Designing a minibinder against a bacterial CheW-like protein

The binder covers a mostly hydrophobic surface on a bacterial CheW-like domain-containing protein, formed by strands and neighbouring loops and helices. It is a 66-residue minibinder that meets this surface with its third and fourth helices. All structures and binding effects here are computed, and none has been measured.

Target sequence: MTSPVWPYVVFRVEGQRYALHLLQVERVISMVAISTLPKTPPVVAGVINYRGSIVPVLDLRPRFGLRHREFGLTDHLLLVRTTRRMLALPVDEVLGVNEISVDNLLTPSAILPGVGYVTGIVALADGLLFIHDLEALLSMDEERRLAEAMDDTDVHE

Starting binder: MKMTYEEAKKRIKEETPPSASKDLREGIKYGIKLYADIVKADPDIGMSFHNFIIAAYEVIEEWRAQ

Computed backbone of the complex, before any changes:
């Protein structure tokens, strides 16, 4: 009896590897110009226009304990979908798809404040891999503030 | 006062039991528990979860290389 394996998209930010479940990743595109959107929570760097839809861009660097850095033309955007909306995540590069056994995940015991978005950690011979829960990347307050800022009638009217 | 990366490594070296000091998986499991205990005692330490676990990985790898 073998443990289930799941496919993850692996990407790098500031030399560290992170992963999201493959089914949540819509597409990888090259960086594009990001437009500001007023009244968004600080985690939102702005928006992009993707095939006619306005997609918020999340800056995950501070959440990972990294300093803020301006995005460059060599960066990539992971286009991802939660149950609520499509989002764009700037990353340094996408490394590919890896299958990961559930038995290899080290999960945080107890609920830790501010890290609910970490599903688990894989300790590999060549470094760490942090597995994130896309649905938990925004707090309830952040999601509410983003939804209010995204209201089409306020932005366009 | 923020906990620095070197202070995190020092705490990990001091607190990791010998049973976890040479096994990467067990060392990281302990690092997760240690971080939770530290943050519970002092929520304002200023050390991110990611950076603490990276520090734990580095300490265990240093020990395993000996």
């Amino acid at each position: 009896m073998t443990s289930p394996v799941w496919p993850y998209v692996v990407f790098r930010v500031e030399g560290q590897r992170y992963a999201l479940h493959l089914l949540q990743v819509e597409r990888v595109i090259s960086m594009v110009a990001i437009s500001t959107l007023p009244k968004t929570p600080p985690v939102v760097a702005g928006v992009i226009n993707y095939r006619g839809s306005i997609v918020p861009v999340l800056d995950l660097r501070p959440r990972f304990g990294l300093r803020h850095r301006e995005f460059g033309l060599t960066d990539h955007l992971l286009l991802v979908r939660t149950t609520r909306r499509m989002l764009a995540l700037p990353v340094d590069e996408v490394l590919g798809v890896n299958e990961i056994s559930v038995d290899n995940l080290l999960t945080p015991s107890a609920i830790l404040p501010g890290v609910g978005y970490v599903t688990g950690i894989v300790a590999l011979a060549d470094g760490l891999l942090f597995i994130h829960d896309l649905e938990a990347l925004l707090s309830m307050d952040e999601e509410r503030r983003l939804a209010e800022a995204m209201d089409d009638t306020d932005v366009h009217e | 006062m923020k906990m620095t990366y070197e202070e995190a490594k020092k705490r990990i070296k001091e607190e990791t039991p010998p049973s976890a000091s040479k096994d990467l998986r067990e060392g990281i499991k302990y690092g997760i528990k240690l971080y939770a205990d530290i943050v519970k005692a002092d929520p304002d330490i200023g050390m991110s979860f990611h950076n603490f676990i990276i520090a734990a990985y580095e300490v265990i790898e240093e020990w395993r290389a000996q």

Each trial makes swaps in the reference, the best binder so far, beginning with this one.

What do R25K and H50N do together in trial 1? Binder Arg25 touches target Leu106 and hydrogen-bonds to the backbone of Asp103 and Asn104. Binder His50 sits among target Tyr18, Phe64, Tyr117 and Phe130 and hydrogen-bonds to His132. The modelled interface deteriorates sharply, and the binder cannot be placed reliably. Asparagine may fill the aromatic pocket poorly, though the swaps are not tested separately.

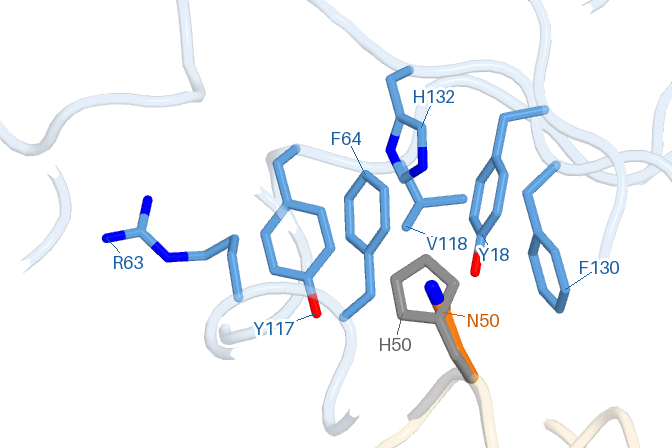
H50N near target Tyr18, Phe64, Tyr117, Phe130 and His132, with the old side chain gray, the new one orange and target residues blue. Throughout, dashed lines are the polar contacts of just the one model drawn; the description keeps to bonds found in a majority of the models.

How does trial 2 fare with R25Y and Y57I? Binder Arg25 bonds to the target backbone as before, while Tyr57 lies against target Gly127 and Leu128 and bonds to the Gly127 backbone. The modelled interface deteriorates greatly, leaving no dependable binding geometry. Isoleucine lacks the hydroxyl and tyrosine lacks arginine's flexibility, so either swap could be responsible.

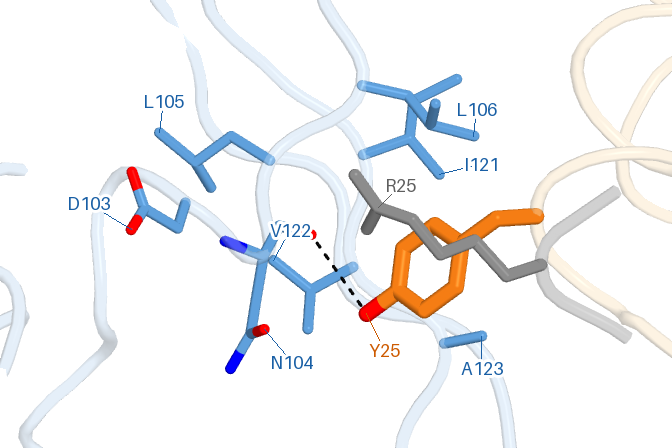
R25Y beside target Asp103, Asn104 and Leu106.

What follows from H50S and I54Y in trial 3? Binder His50 occupies the aromatic pocket, and Ile54, a helical turn away, touches target Gln16 and Phe130. There is a large deterioration in the modelled interface, and the binder's position becomes uncertain. Serine may leave a cavity, tyrosine may crowd its site, or both.

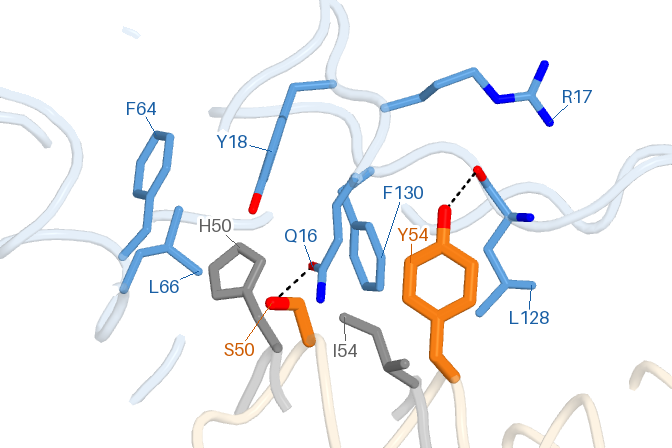
H50S and I54Y near target Gln16, Tyr18, Phe64 and Phe130.

What does E61M do in trial 4, given that binder Glu61, on the fourth helix, has no consistent target contact? The modelled interface improves, and this design becomes the reference. Met61 only grazes target Ala125, where a nonpolar chain plausibly fits better than a charge. Binder Leu24 and Tyr57 gain contact with target Leu124, and Phe49 with target Pro108, while binder Arg25 loses its backbone bonds and Ile53 leaves target Ile121.

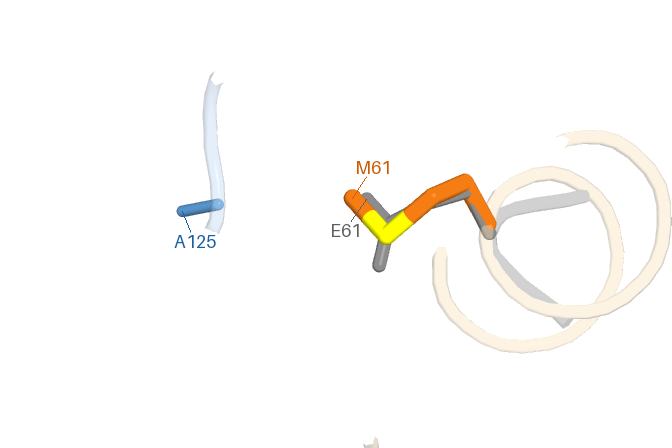
E61M beside target Ala125.

How do I53V and I60L play out in trial 5? Binder Ile53 rests on target Phe130, whereas Ile60 has no regular partner on the target. The pair improves the modelled interface and is carried forward. Val53 still meets Phe130 and Leu60 makes no lasting contact, so the contacts do not explain the gain.

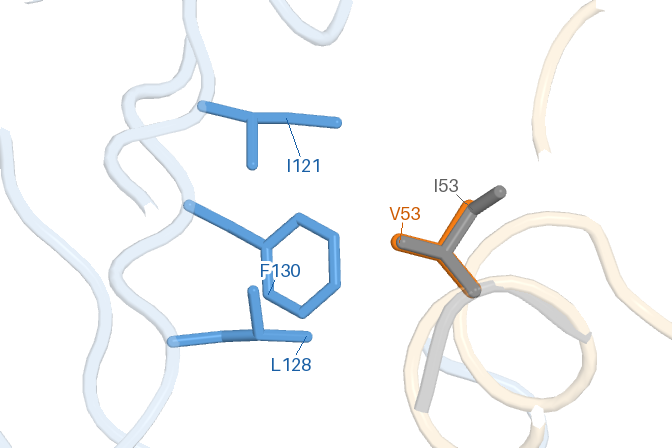
I53V near target Ile121, Leu128 and Phe130.

What happens with S48A and I54F in trial 6? Binder Ser48, in a loop, brushes target Phe64 and Gly65, and Ile54 lies against target Gln16 and Phe130. The modelled interface deteriorates severely, with no trustworthy placement. As in trial 3, a ring at position 54 may be too bulky, but both trials include another swap.

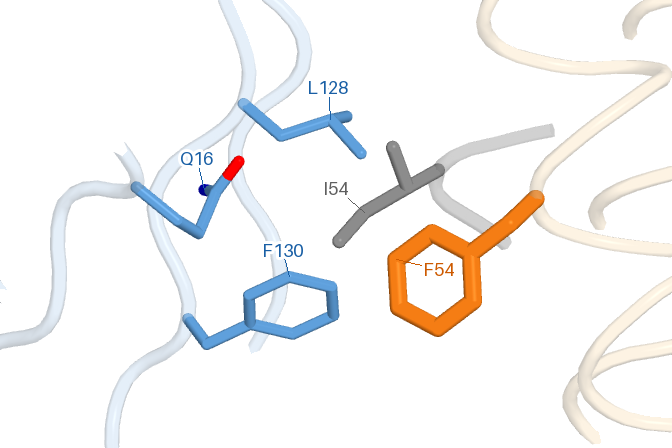
I54F, overlaid on the reference pose, near target Gln16, Leu128 and Phe130.

What is the effect of A36V in trial 7, where binder Ala36 on the third helix touches target Leu112? This swap alone makes the modelled interface deteriorate sharply. Val36 still touches Leu112, so the contacts offer no explanation. A branched side chain may fit the gap badly, and valine also favors helices less than alanine does.

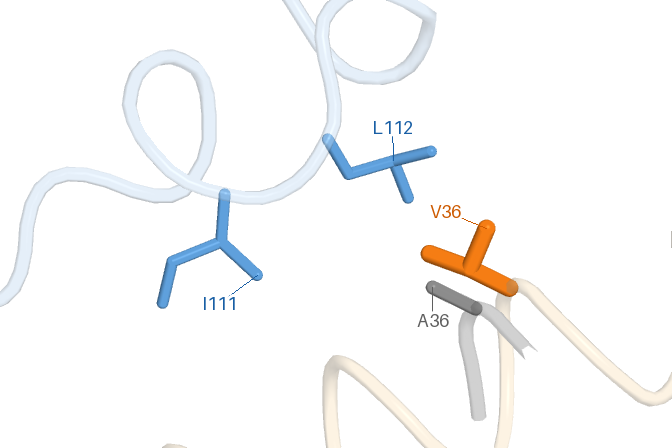
A36V beside target Ile111 and Leu112.

Where do F49P and V53I lead in trial 8? Binder Phe49 reaches target Pro108, Leu112, Val115, Val118 and Ile121, and Val53 meets target Phe130. The modelled interface deteriorates by a wide margin. Pro49 merely skims target Tyr117, while Ile53 contacts target Ile121 and Phe130. Proline probably empties a hydrophobic hollow and may disturb the helix, though Ile53 could share the cost.

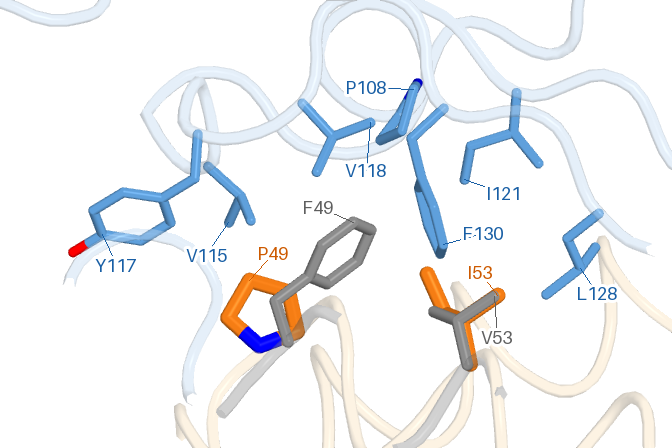
F49P and V53I near target Pro108, Val115, Tyr117, Ile121 and Phe130.

What comes of Y35I and H50N in trial 9? Binder Tyr35 leans on target Leu112, and His50 contacts target Phe64, Tyr117 and Phe130 while bonding to His132. The modelled interface deteriorates greatly, and no reliable pose emerges. Three variants lacking His50 have now behaved this way, which suggests that its ring matters, although none isolates it.

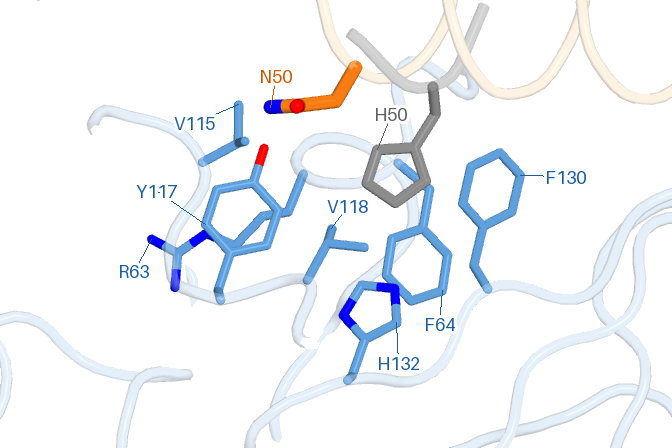
H50N, overlaid on the reference pose, among target Phe64, Tyr117, Phe130 and His132.

What do R25K and N51V bring in trial 10? Binder Arg25 now touches only target Leu106, and Asn51 hydrogen-bonds to the backbone of target Gly65. The modelled interface improves, and both swaps enter the reference. Lys25 keeps Leu106 and bonds to the backbone of target Asp103, while Val51 lightly contacts target Phe64, Gly65 and Leu66. Binder Ser48 gains a bond to the Phe64 backbone, and Met61 settles against target Ala125. These gains may outweigh the lost bond, and the result points to H50N as the likelier problem in trial 1.

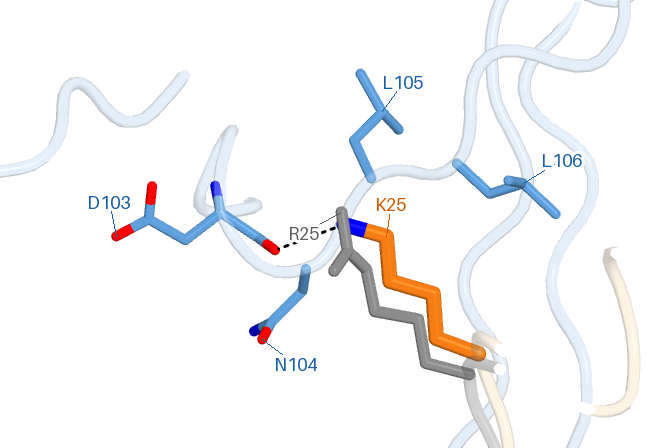
R25K beside target Asp103, Asn104 and Leu106.

How does Y57R fare in trial 11? Binder Tyr57 covers target Ala123, Gly127 and Leu128 and bonds to the backbone of Leu124 and Gly127. A steep deterioration of the modelled interface follows. Arg57 bonds to the backbone of target Leu124 and Ala125 and still touches Gly127 and Leu128, but binder Leu24, Ile28 and Met61 all lose packing. Hydrogen bonds apparently cannot replace the fit of the ring.

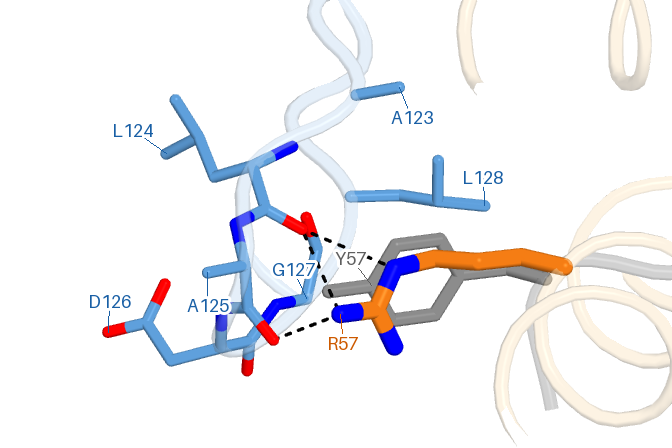
Y57R beside target Ala123 through Leu128.

What about I28R and A36T in trial 12? Binder Ile28 lies against target Leu106 and Leu128, and Ala36 against target Leu112. The modelled interface deteriorates heavily, and the binder has no convincing placement. A charge between leucines is probably costly, and threonine branches like the valine of trial 7, so both may contribute.

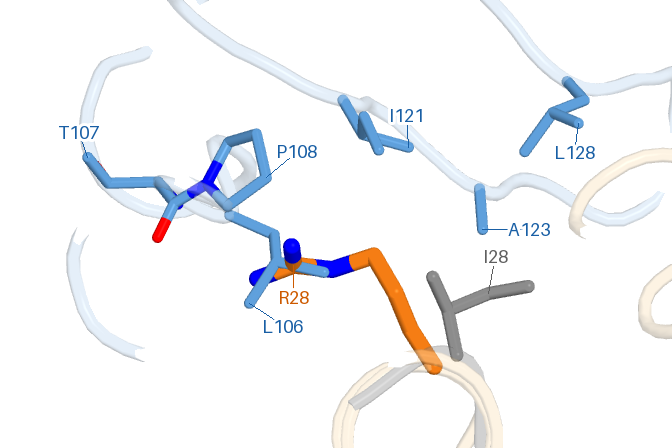
I28R, overlaid on the reference pose, near target Leu106, Ile121 and Leu128.

What do L24I and S48Q change in trial 13? Binder Leu24 touches target Ala123 and Leu124, and Ser48 bonds to the backbone of target Phe64. The modelled interface deteriorates. Ile24 retains only Ala123, and Gln48 rests on target Gly65 without the hydrogen bond. Either loss could matter, as could binder His50 parting from target Tyr117.

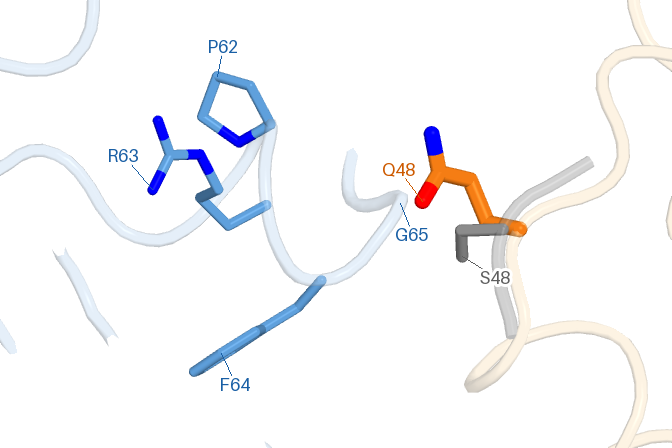
S48Q beside target Arg63, Phe64 and Gly65.

What results from K29F in trial 14, where binder Lys29 lies along target Leu106 and Ile111? Here the modelled interface deteriorates. Phe29 touches the same residues, leaving the cause unclear; lysine's flexible carbon chain may already supply the packing this site can use.

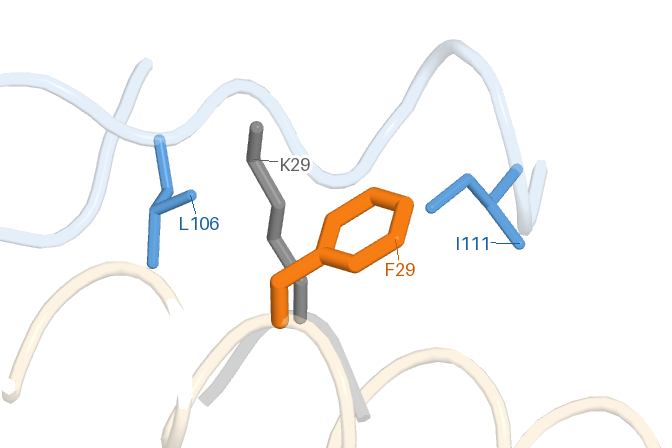
K29F beside target Leu106 and Ile111.

How does F49L do in trial 15, with binder Phe49 seated among target Pro108, Val115, Val118 and Ile121? The outcome is a deterioration of the modelled interface. Leu49 keeps Pro108 and Val115 but misses Val118 and Ile121, suggesting that this hollow needs size as well as hydrophobicity.

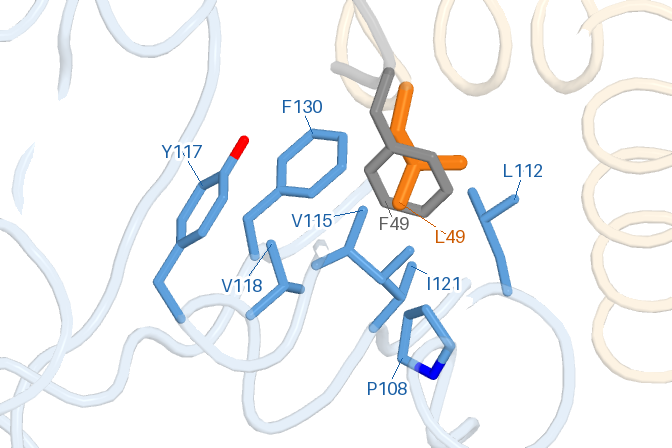
F49L among target Pro108, Val115, Val118 and Ile121.

What do V53I and Y57Q do in trial 16? Binder Val53 touches target Leu128 and Phe130, while Tyr57 packs and hydrogen-bonds around the target turn at Gly127. With this pair the modelled interface deteriorates. Ile53 keeps only Phe130, and Gln57 bonds to target Gln16 and the Leu128 backbone while touching Gly127 and Leu128. New polar bonds again seem a poor trade for the ring, though Ile53 may contribute.

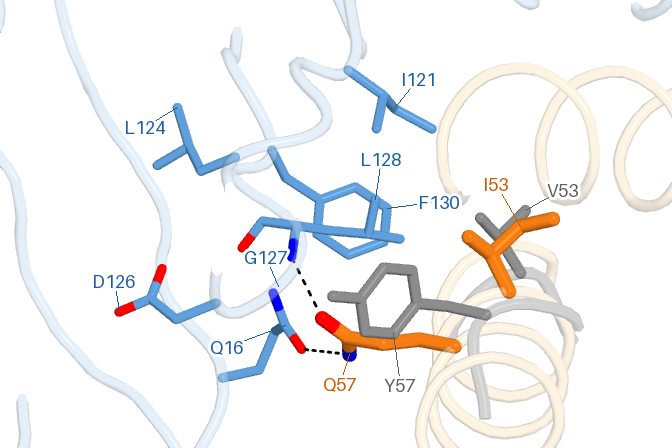
Y57Q and V53I near target Gln16, Gly127, Leu128 and Phe130.

The best design is the reference from trial 10, carrying R25K, N51V, I53V, I60L and E61M. Its modelled interface improves greatly on the start and is predicted with confidence.

Final binder: MKMTYEEAKKRIKEETPPSASKDLKEGIKYGIKLYADIVKADPDIGMSFHVFVIAAYEVLMEWRAQ

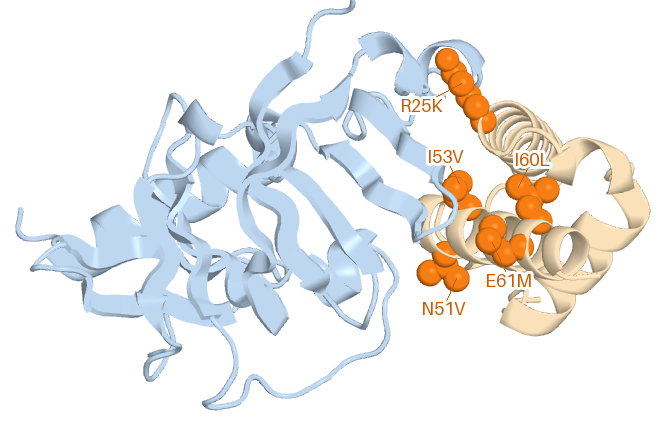
The final complex, with the target pale blue, the binder pale orange and side chains that differ from the start as orange spheres.

Against this target, the predictions favor three rings on the binder's fourth helix: Phe49 in the hydrophobic hollow, His50 in the aromatic pocket by target His132, and Tyr57 on the turn around target Gly127. Between them, aliphatic Val53 and Ile54 cover target Phe130. On the third helix, they favor nonpolar Leu24, Ile28 and Ile32, flexible lysines at 25 and 29 over target Leu106, and a small Ala36 beside Tyr35 against target Leu112. At the edges, the preferred binder has Ser48 for a backbone hydrogen bond, valine at 51 and methionine at 61.

The predictions disfavor shrinking binder Phe49, trading Tyr57 for a flexible polar chain, branching at 36 and phenylalanine at 29. Less directly, since the evidence comes from paired swaps, they also argue against replacing His50, adding a ring at 54 or placing a charge at 28.